# An antibody Fv against very short patch repair endonuclease

Our target was very short patch repair endonuclease, a bacterial enzyme that nicks DNA at T:G mismatches.

Target sequence: MDRLSPERRSWLMSRIRGANTKPEIQVRSLLHRMGYRFRLHRRDLPGTPDIVLPGRRVVVFVHGCFWHGHACKRTKMPKSREDYWLEKIEGNRRRDARKRKELRELGWKVVIVWECEIKRSERLARRMRATLGE

Starting antibody: VH: QVQLQQSGPELVKPGASVKISCKASGYSFKVSFMSWVKQRPGEGPEWIGRIIPYFGSTSSTGKFKDKATLTADKSSNTAYIHLSSLTSEDSAVYFCARGDRWIDMDYWGQGTTLTVSS VL: DIQMTQSPASLSASVGEAVTITCRLSENVENDLAWYQQKQGKSPQLLVYRASTLAEGVPSRFSGSGSGTQFSLKINSLQPEDFGTYYCQHDDDDPFTFGGGTKLEIK

The site spanned a target loop from G69 to K79, the following helix from E82 to R93, and a basic patch of K119, R120 and R123. VH faced the loop and helix, while acidic VL residues met the basic patch and the loop's K73.

Numbering runs sequentially along each chain rather than by an antibody scheme. Antibody residues are labelled VH or VL, and unlabelled ones belong to the target. Every structure and every effect on binding here came from computation, not experiment. Each variant was compared with the parent, the best design up to that point.

## 1. VH S59D

The first substitution, VH S59D in CDR-H2, was predicted to be deleterious. The serine had rested against target A71, and with aspartate the complex could not be modelled reliably. A carboxylate is costly to strip of water, and an alanine neighbour probably offered little in return.

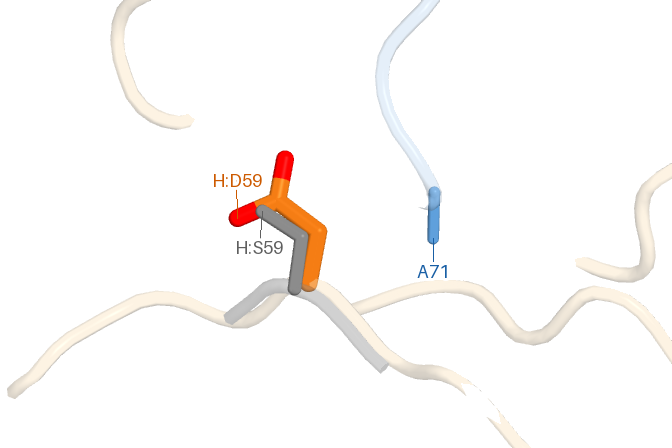
VH S59D is shown beside target A71, with the old side chain gray, the new one orange and target residues blue, as in all close-ups. Dashes in these pictures mark polar contacts in a single prediction; the text goes by what most predictions agree on, which may be fewer bonds.

## 2. VH R101L

In CDR-H3, VH R101L was also predicted to be deleterious. The arginine had lain against target K79, whereas the leucine variant had no dependable placement. A branched, greasy side chain may have suited this lysine-rich stretch poorly.

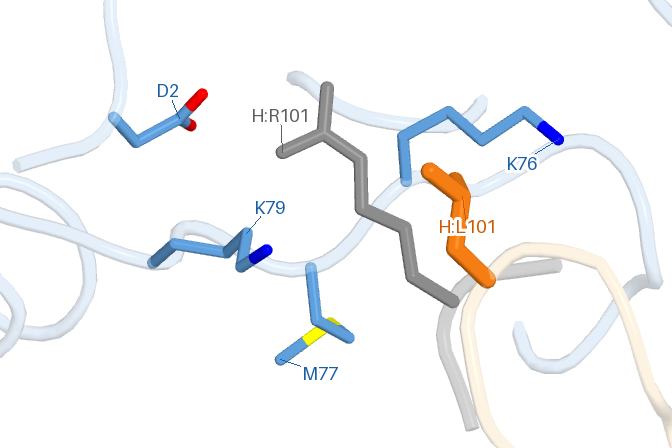
VH R101L is shown with the variant overlaid on the parent's pose, near target D2, K76, M77 and K79.

## 3. VH S57T

The prediction for VH S57T was deleterious. This CDR-H2 serine had hydrogen-bonded to the backbone of target G69, and the threonine variant's binding mode was uncertain. Threonine keeps the hydroxyl, so its extra methyl may have crowded a close approach to the loop.

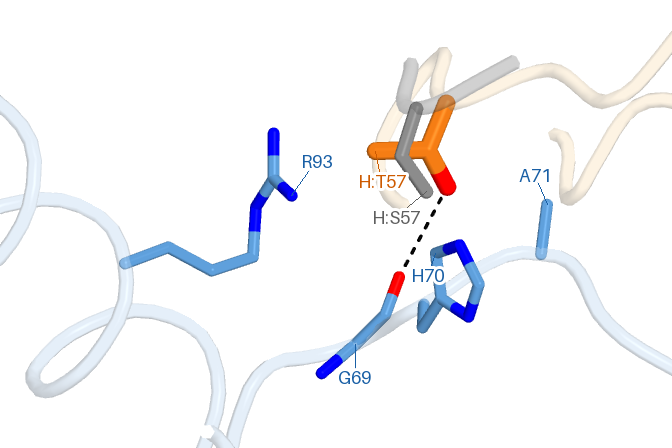
VH S57T is shown with target G69, H70, A71 and R93.

## 4. VH F33Y

VH F33Y, in CDR-H1, was predicted to be neutral. Phenylalanine had touched target A71 and T75, while tyrosine hydrogen-bonded to the backbone of C72 and T75. VH I52 also reached T75, but VL D93 lost its salt bridge to R123. Gains and losses may have cancelled, and we kept the starting design.

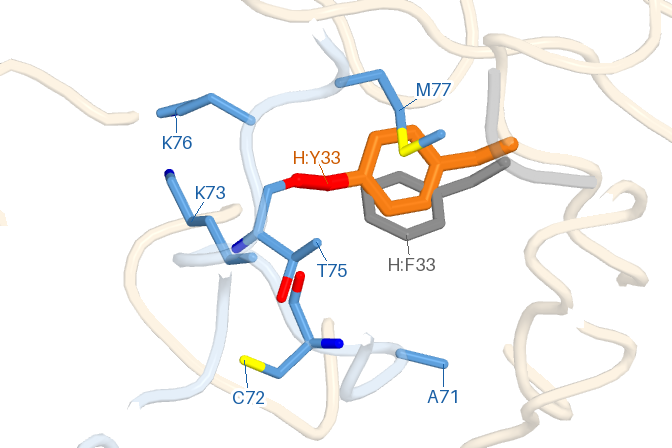
VH F33Y is shown beside target A71, C72, K73, T75, K76 and M77.

## 5. VH V31A

Shortening a CDR-H1 side chain with VH V31A was predicted to be beneficial. Valine had contacted target M77, E82 and L86. Alanine kept only E82, while VH F33 now met M77. So a residue could touch less and the design still improve, perhaps because its neighbours settled more comfortably. This variant became the parent.

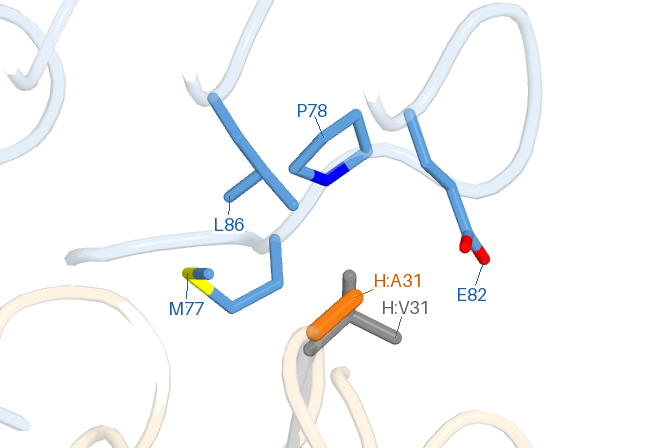
VH V31A is shown among target M77, P78, E82 and L86.

## 6. VH I52F

Enlarging a CDR-H2 residue with VH I52F gave a neutral prediction. Isoleucine had sat against target A71 and M77, and the ring exchanged A71 for L86. VH F33 traded M77 for C72, VH R50 lost its packing against A71, and the VL N28 backbone gained a hydrogen bond to R120. The extra bulk seemed merely to redistribute contacts, so isoleucine stayed.

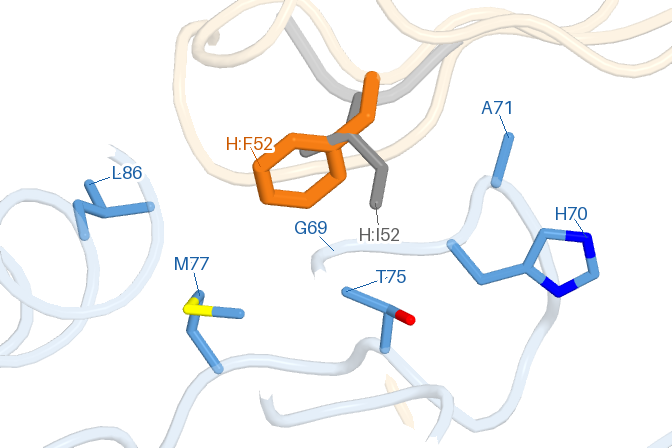
VH I52F is shown with target G69, H70, A71, T75, M77 and L86.

## 7. VH F55V

VH F55V was predicted to be strongly deleterious. This CDR-H2 ring had bridged the target's loop and helix, contacting G69, M77, L86, I89, E90 and R93. With valine, no trustworthy complex emerged. Valine is hydrophobic too, but probably far too short to fill that space.

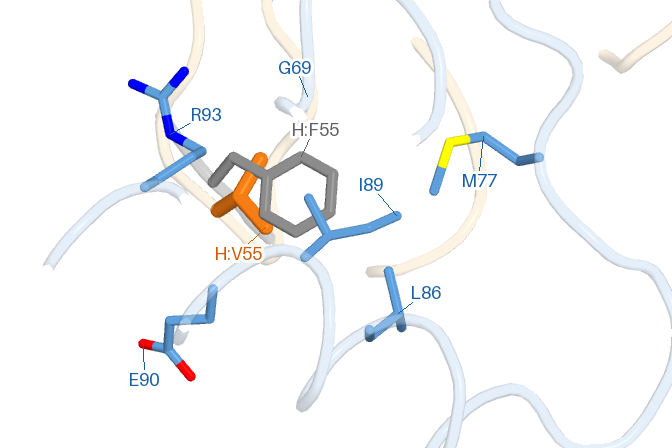
VH F55V is shown amid target G69, M77, L86, I89, E90 and R93.

## 8. VH S57D

Back in the same CDR, VH S57D drew a strongly deleterious prediction. Serine had supplied the hydrogen bond to the target G69 backbone, and the aspartate variant could not be placed with confidence. Taken with threonine, this suggested a tight spot favouring a small, uncharged hydroxyl side chain.

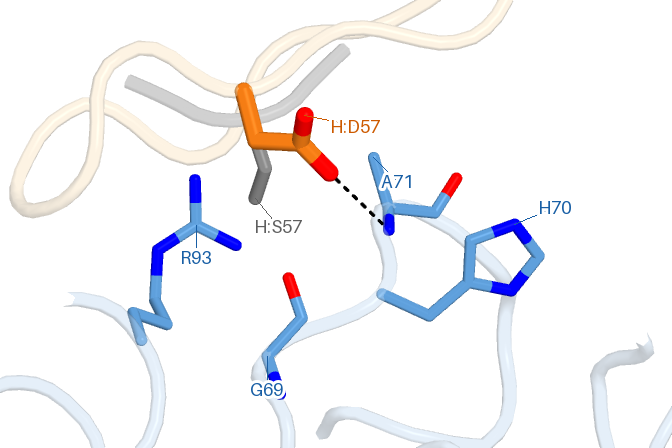
VH S57D is shown near target G69, H70, A71 and R93.

## 9. VH Y54V

For VH Y54V, also in CDR-H2, the predicted effect was strongly deleterious. Tyrosine had lain along the target helix at L86 and E90, and valine left the docking uncertain. A broad ring can cover both a leucine and the carbon stem of a glutamate, and valine presumably lacked that reach.

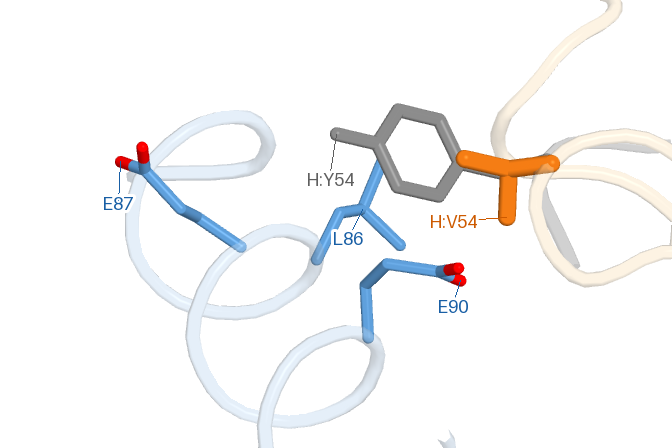
VH Y54V is shown against target L86, E87 and E90.

## 10. VH R101L

Tried on the parent carrying VH A31, VH R101L was again predicted to be deleterious. Here arginine had contacted target K76 and K79, with a hydrogen bond from its backbone to K76. Leucine retained only side-chain contact with K76. VH F33 and VH I52 both left M77, the former for C72 and K73 and the latter for T75. Losing the backbone bond and the hold on M77 may explain the decline.

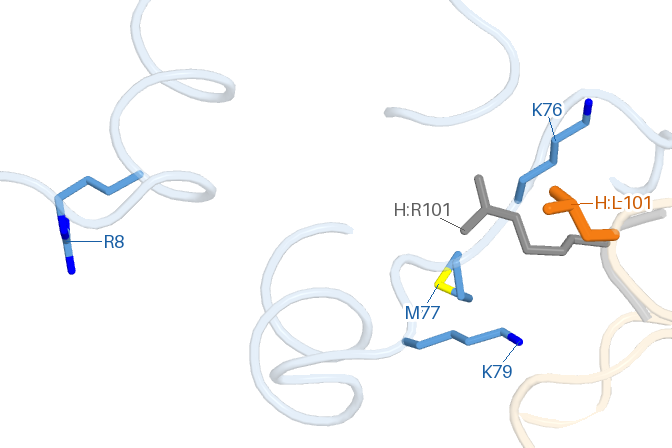
VH R101L is shown with target R8, K76, M77 and K79.

## 11. VH F29S

VH F29S was predicted to be neutral. This CDR-H1 phenylalanine had made no consistent target contact, whereas serine hydrogen-bonded to E82. However, VH S28 and VH A31 both lost E82, so the acid essentially changed partners. Other shifts, including a new hydrogen bond from VH Y54 to E90, brought no net advantage, and the parent stood.

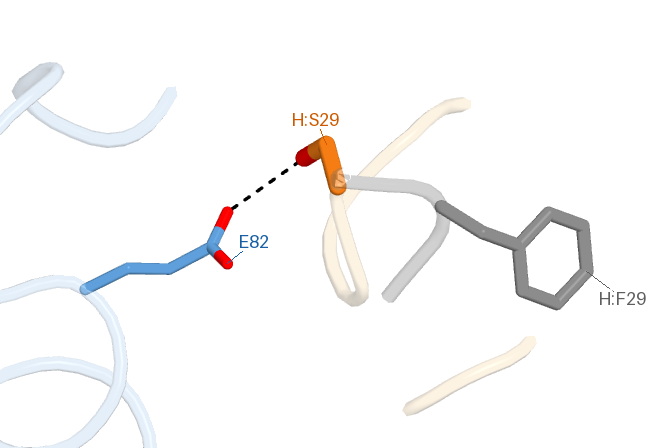
VH F29S is shown next to target E82.

## 12. VL D92E

In CDR-L3, VL D92E came out neutral in the prediction. Aspartate and glutamate both formed salt bridges with target K119 and R120. Those long, flexible partners could probably accommodate either length of acid. We retained aspartate.

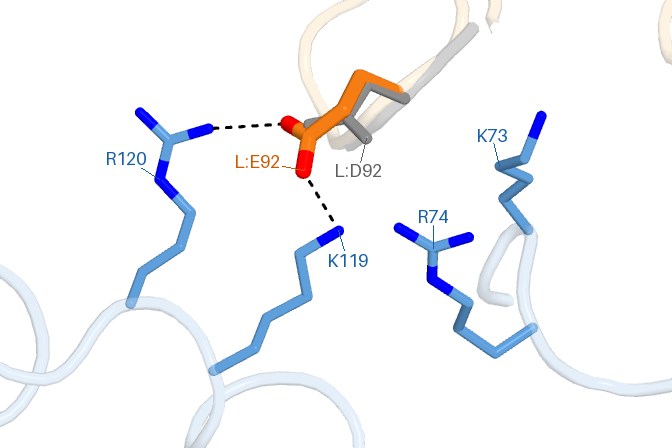
VL D92E is shown with target K73, R74, K119 and R120.

## 13. VH R50G

Removing a CDR-H2 side chain through VH R50G was predicted to be neutral. Arginine had hydrogen-bonded to the target A71 backbone and leaned against A71 and C72, while glycine only grazed A71. VH A31 picked up M77 and L86 as VH F33 and VH I52 let go of M77. The arginine looked busy but was apparently dispensable, although its removal was not carried forward.

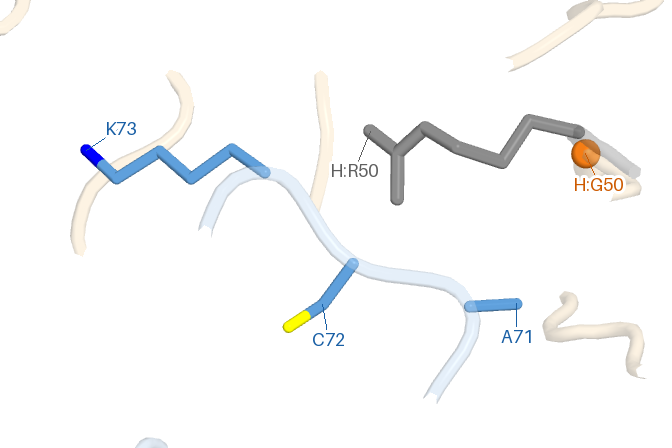
VH R50G is shown beside target A71, C72 and K73.

## 14. VH R50K

Keeping the charge with VH R50K was likewise predicted to be neutral. Lysine lacked arginine's hydrogen bond to target A71 and only brushed A71, C72 and K73. Together with glycine, this suggested that neither the bond nor the charge contributed much on balance. Arginine remained.

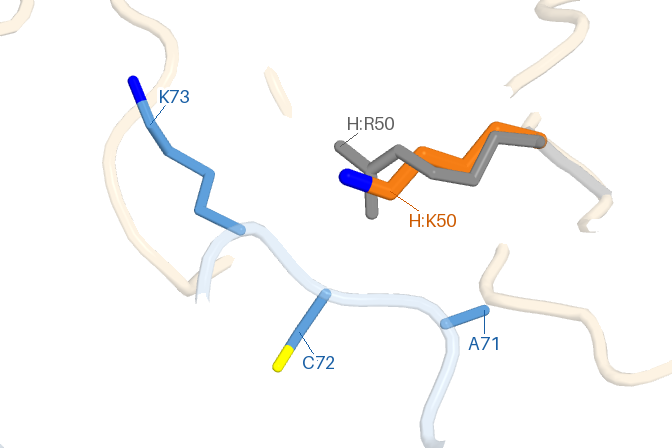
VH R50K is shown near target A71, C72 and K73.

## 15. VH R101G

VH R101G was predicted to be beneficial. Glycine gave up arginine's side-chain contacts with target K76 and K79 but kept the backbone hydrogen bond to K76. Its neighbours then engaged M77: VH D100 through packing and a backbone-to-backbone hydrogen bond, and VH W102 through a hydrogen bond to the target backbone.

Removing a positive charge near lysines could not be the whole explanation, since leucine had done that too. More likely, glycine's small size and flexibility let CDR-H3 lie closer to the target loop. This variant became the parent.

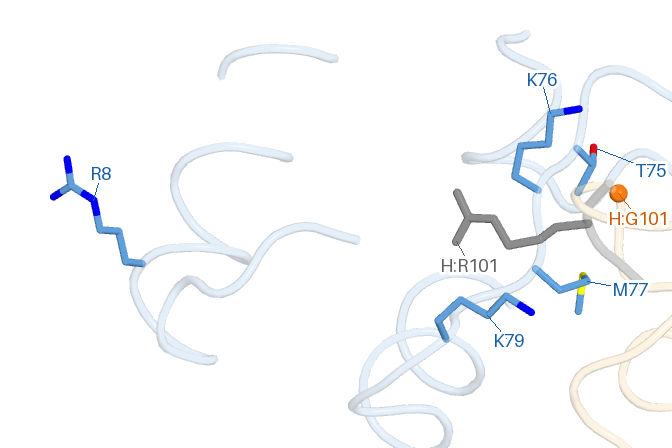
VH R101G is shown with target R8, T75, K76, M77 and K79.

## 16. VH F33H

The prediction for VH F33H was beneficial. Phenylalanine had contacted target T75 and M77. Histidine kept M77 and hydrogen-bonded to the T75 backbone. VH S59 now bonded to the A71 backbone, VH I52 reached T75, and the VH G101 backbone bonded to K73. In exchange, K73 lost its salt bridge with VL D32 and its hydrogen bond with the VL D91 backbone.

Tyrosine had also bonded to T75 without a net gain, so histidine's compactness may have mattered, though the two were tested on different parents. We kept this substitution.

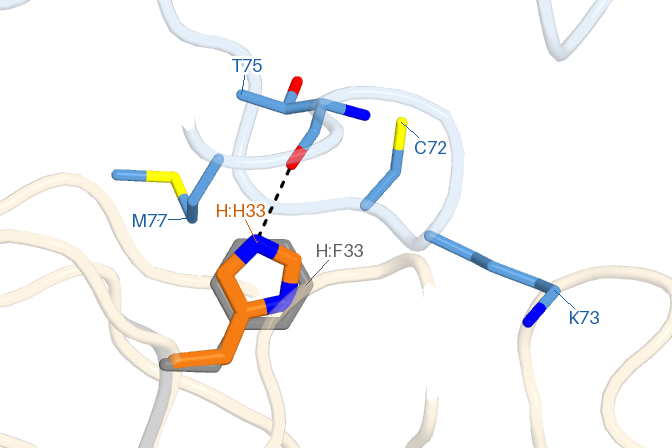
VH F33H is shown among target C72, K73, T75 and M77.

## What this target wants from a binder

The best design combined VH V31A, R101G and F33H. It was predicted to bind far better than the start, with a confidently modelled interface.

Final antibody: VH: QVQLQQSGPELVKPGASVKISCKASGYSFKASHMSWVKQRPGEGPEWIGRIIPYFGSTSSTGKFKDKATLTADKSSNTAYIHLSSLTSEDSAVYFCARGDGWIDMDYWGQGTTLTVSS VL: DIQMTQSPASLSASVGEAVTITCRLSENVENDLAWYQQKQGKSPQLLVYRASTLAEGVPSRFSGSGSGTQFSLKINSLQPEDFGTYYCQHDDDDPFTFGGGTKLEIK

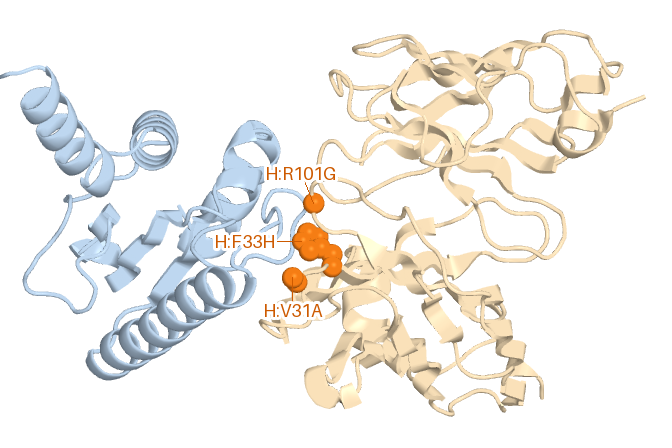
The final complex is shown with the target pale blue, the antibody pale orange and the side chains that differ from the start as orange spheres.

Against the target helix around L86, the predictions favoured large aromatic side chains at VH Y54 and VH F55, with small VH A31 beside E82. VH K30 paired with D83, though it was never varied.

Along the target loop, they favoured compact residues that hydrogen-bond to it, largely through its backbone: serine at VH 57 and 59, histidine at VH 33 and glycine at VH 101. Acidic residues met the target's positive charges, with VH D104 and VL D91 at K73, VL D92 at K119 and VL E27 at R120. Of these, only VL 92 was varied, and either acid served.

VH 29, 50 and 52 tolerated the changes tried, without predicted gain. The predictions argued against valine in place of either helix-facing ring, aspartate at VH 57 or 59, threonine at VH 57 and leucine at VH 101. Overall, they favoured bulk against the helix and a close, polar fit along the loop.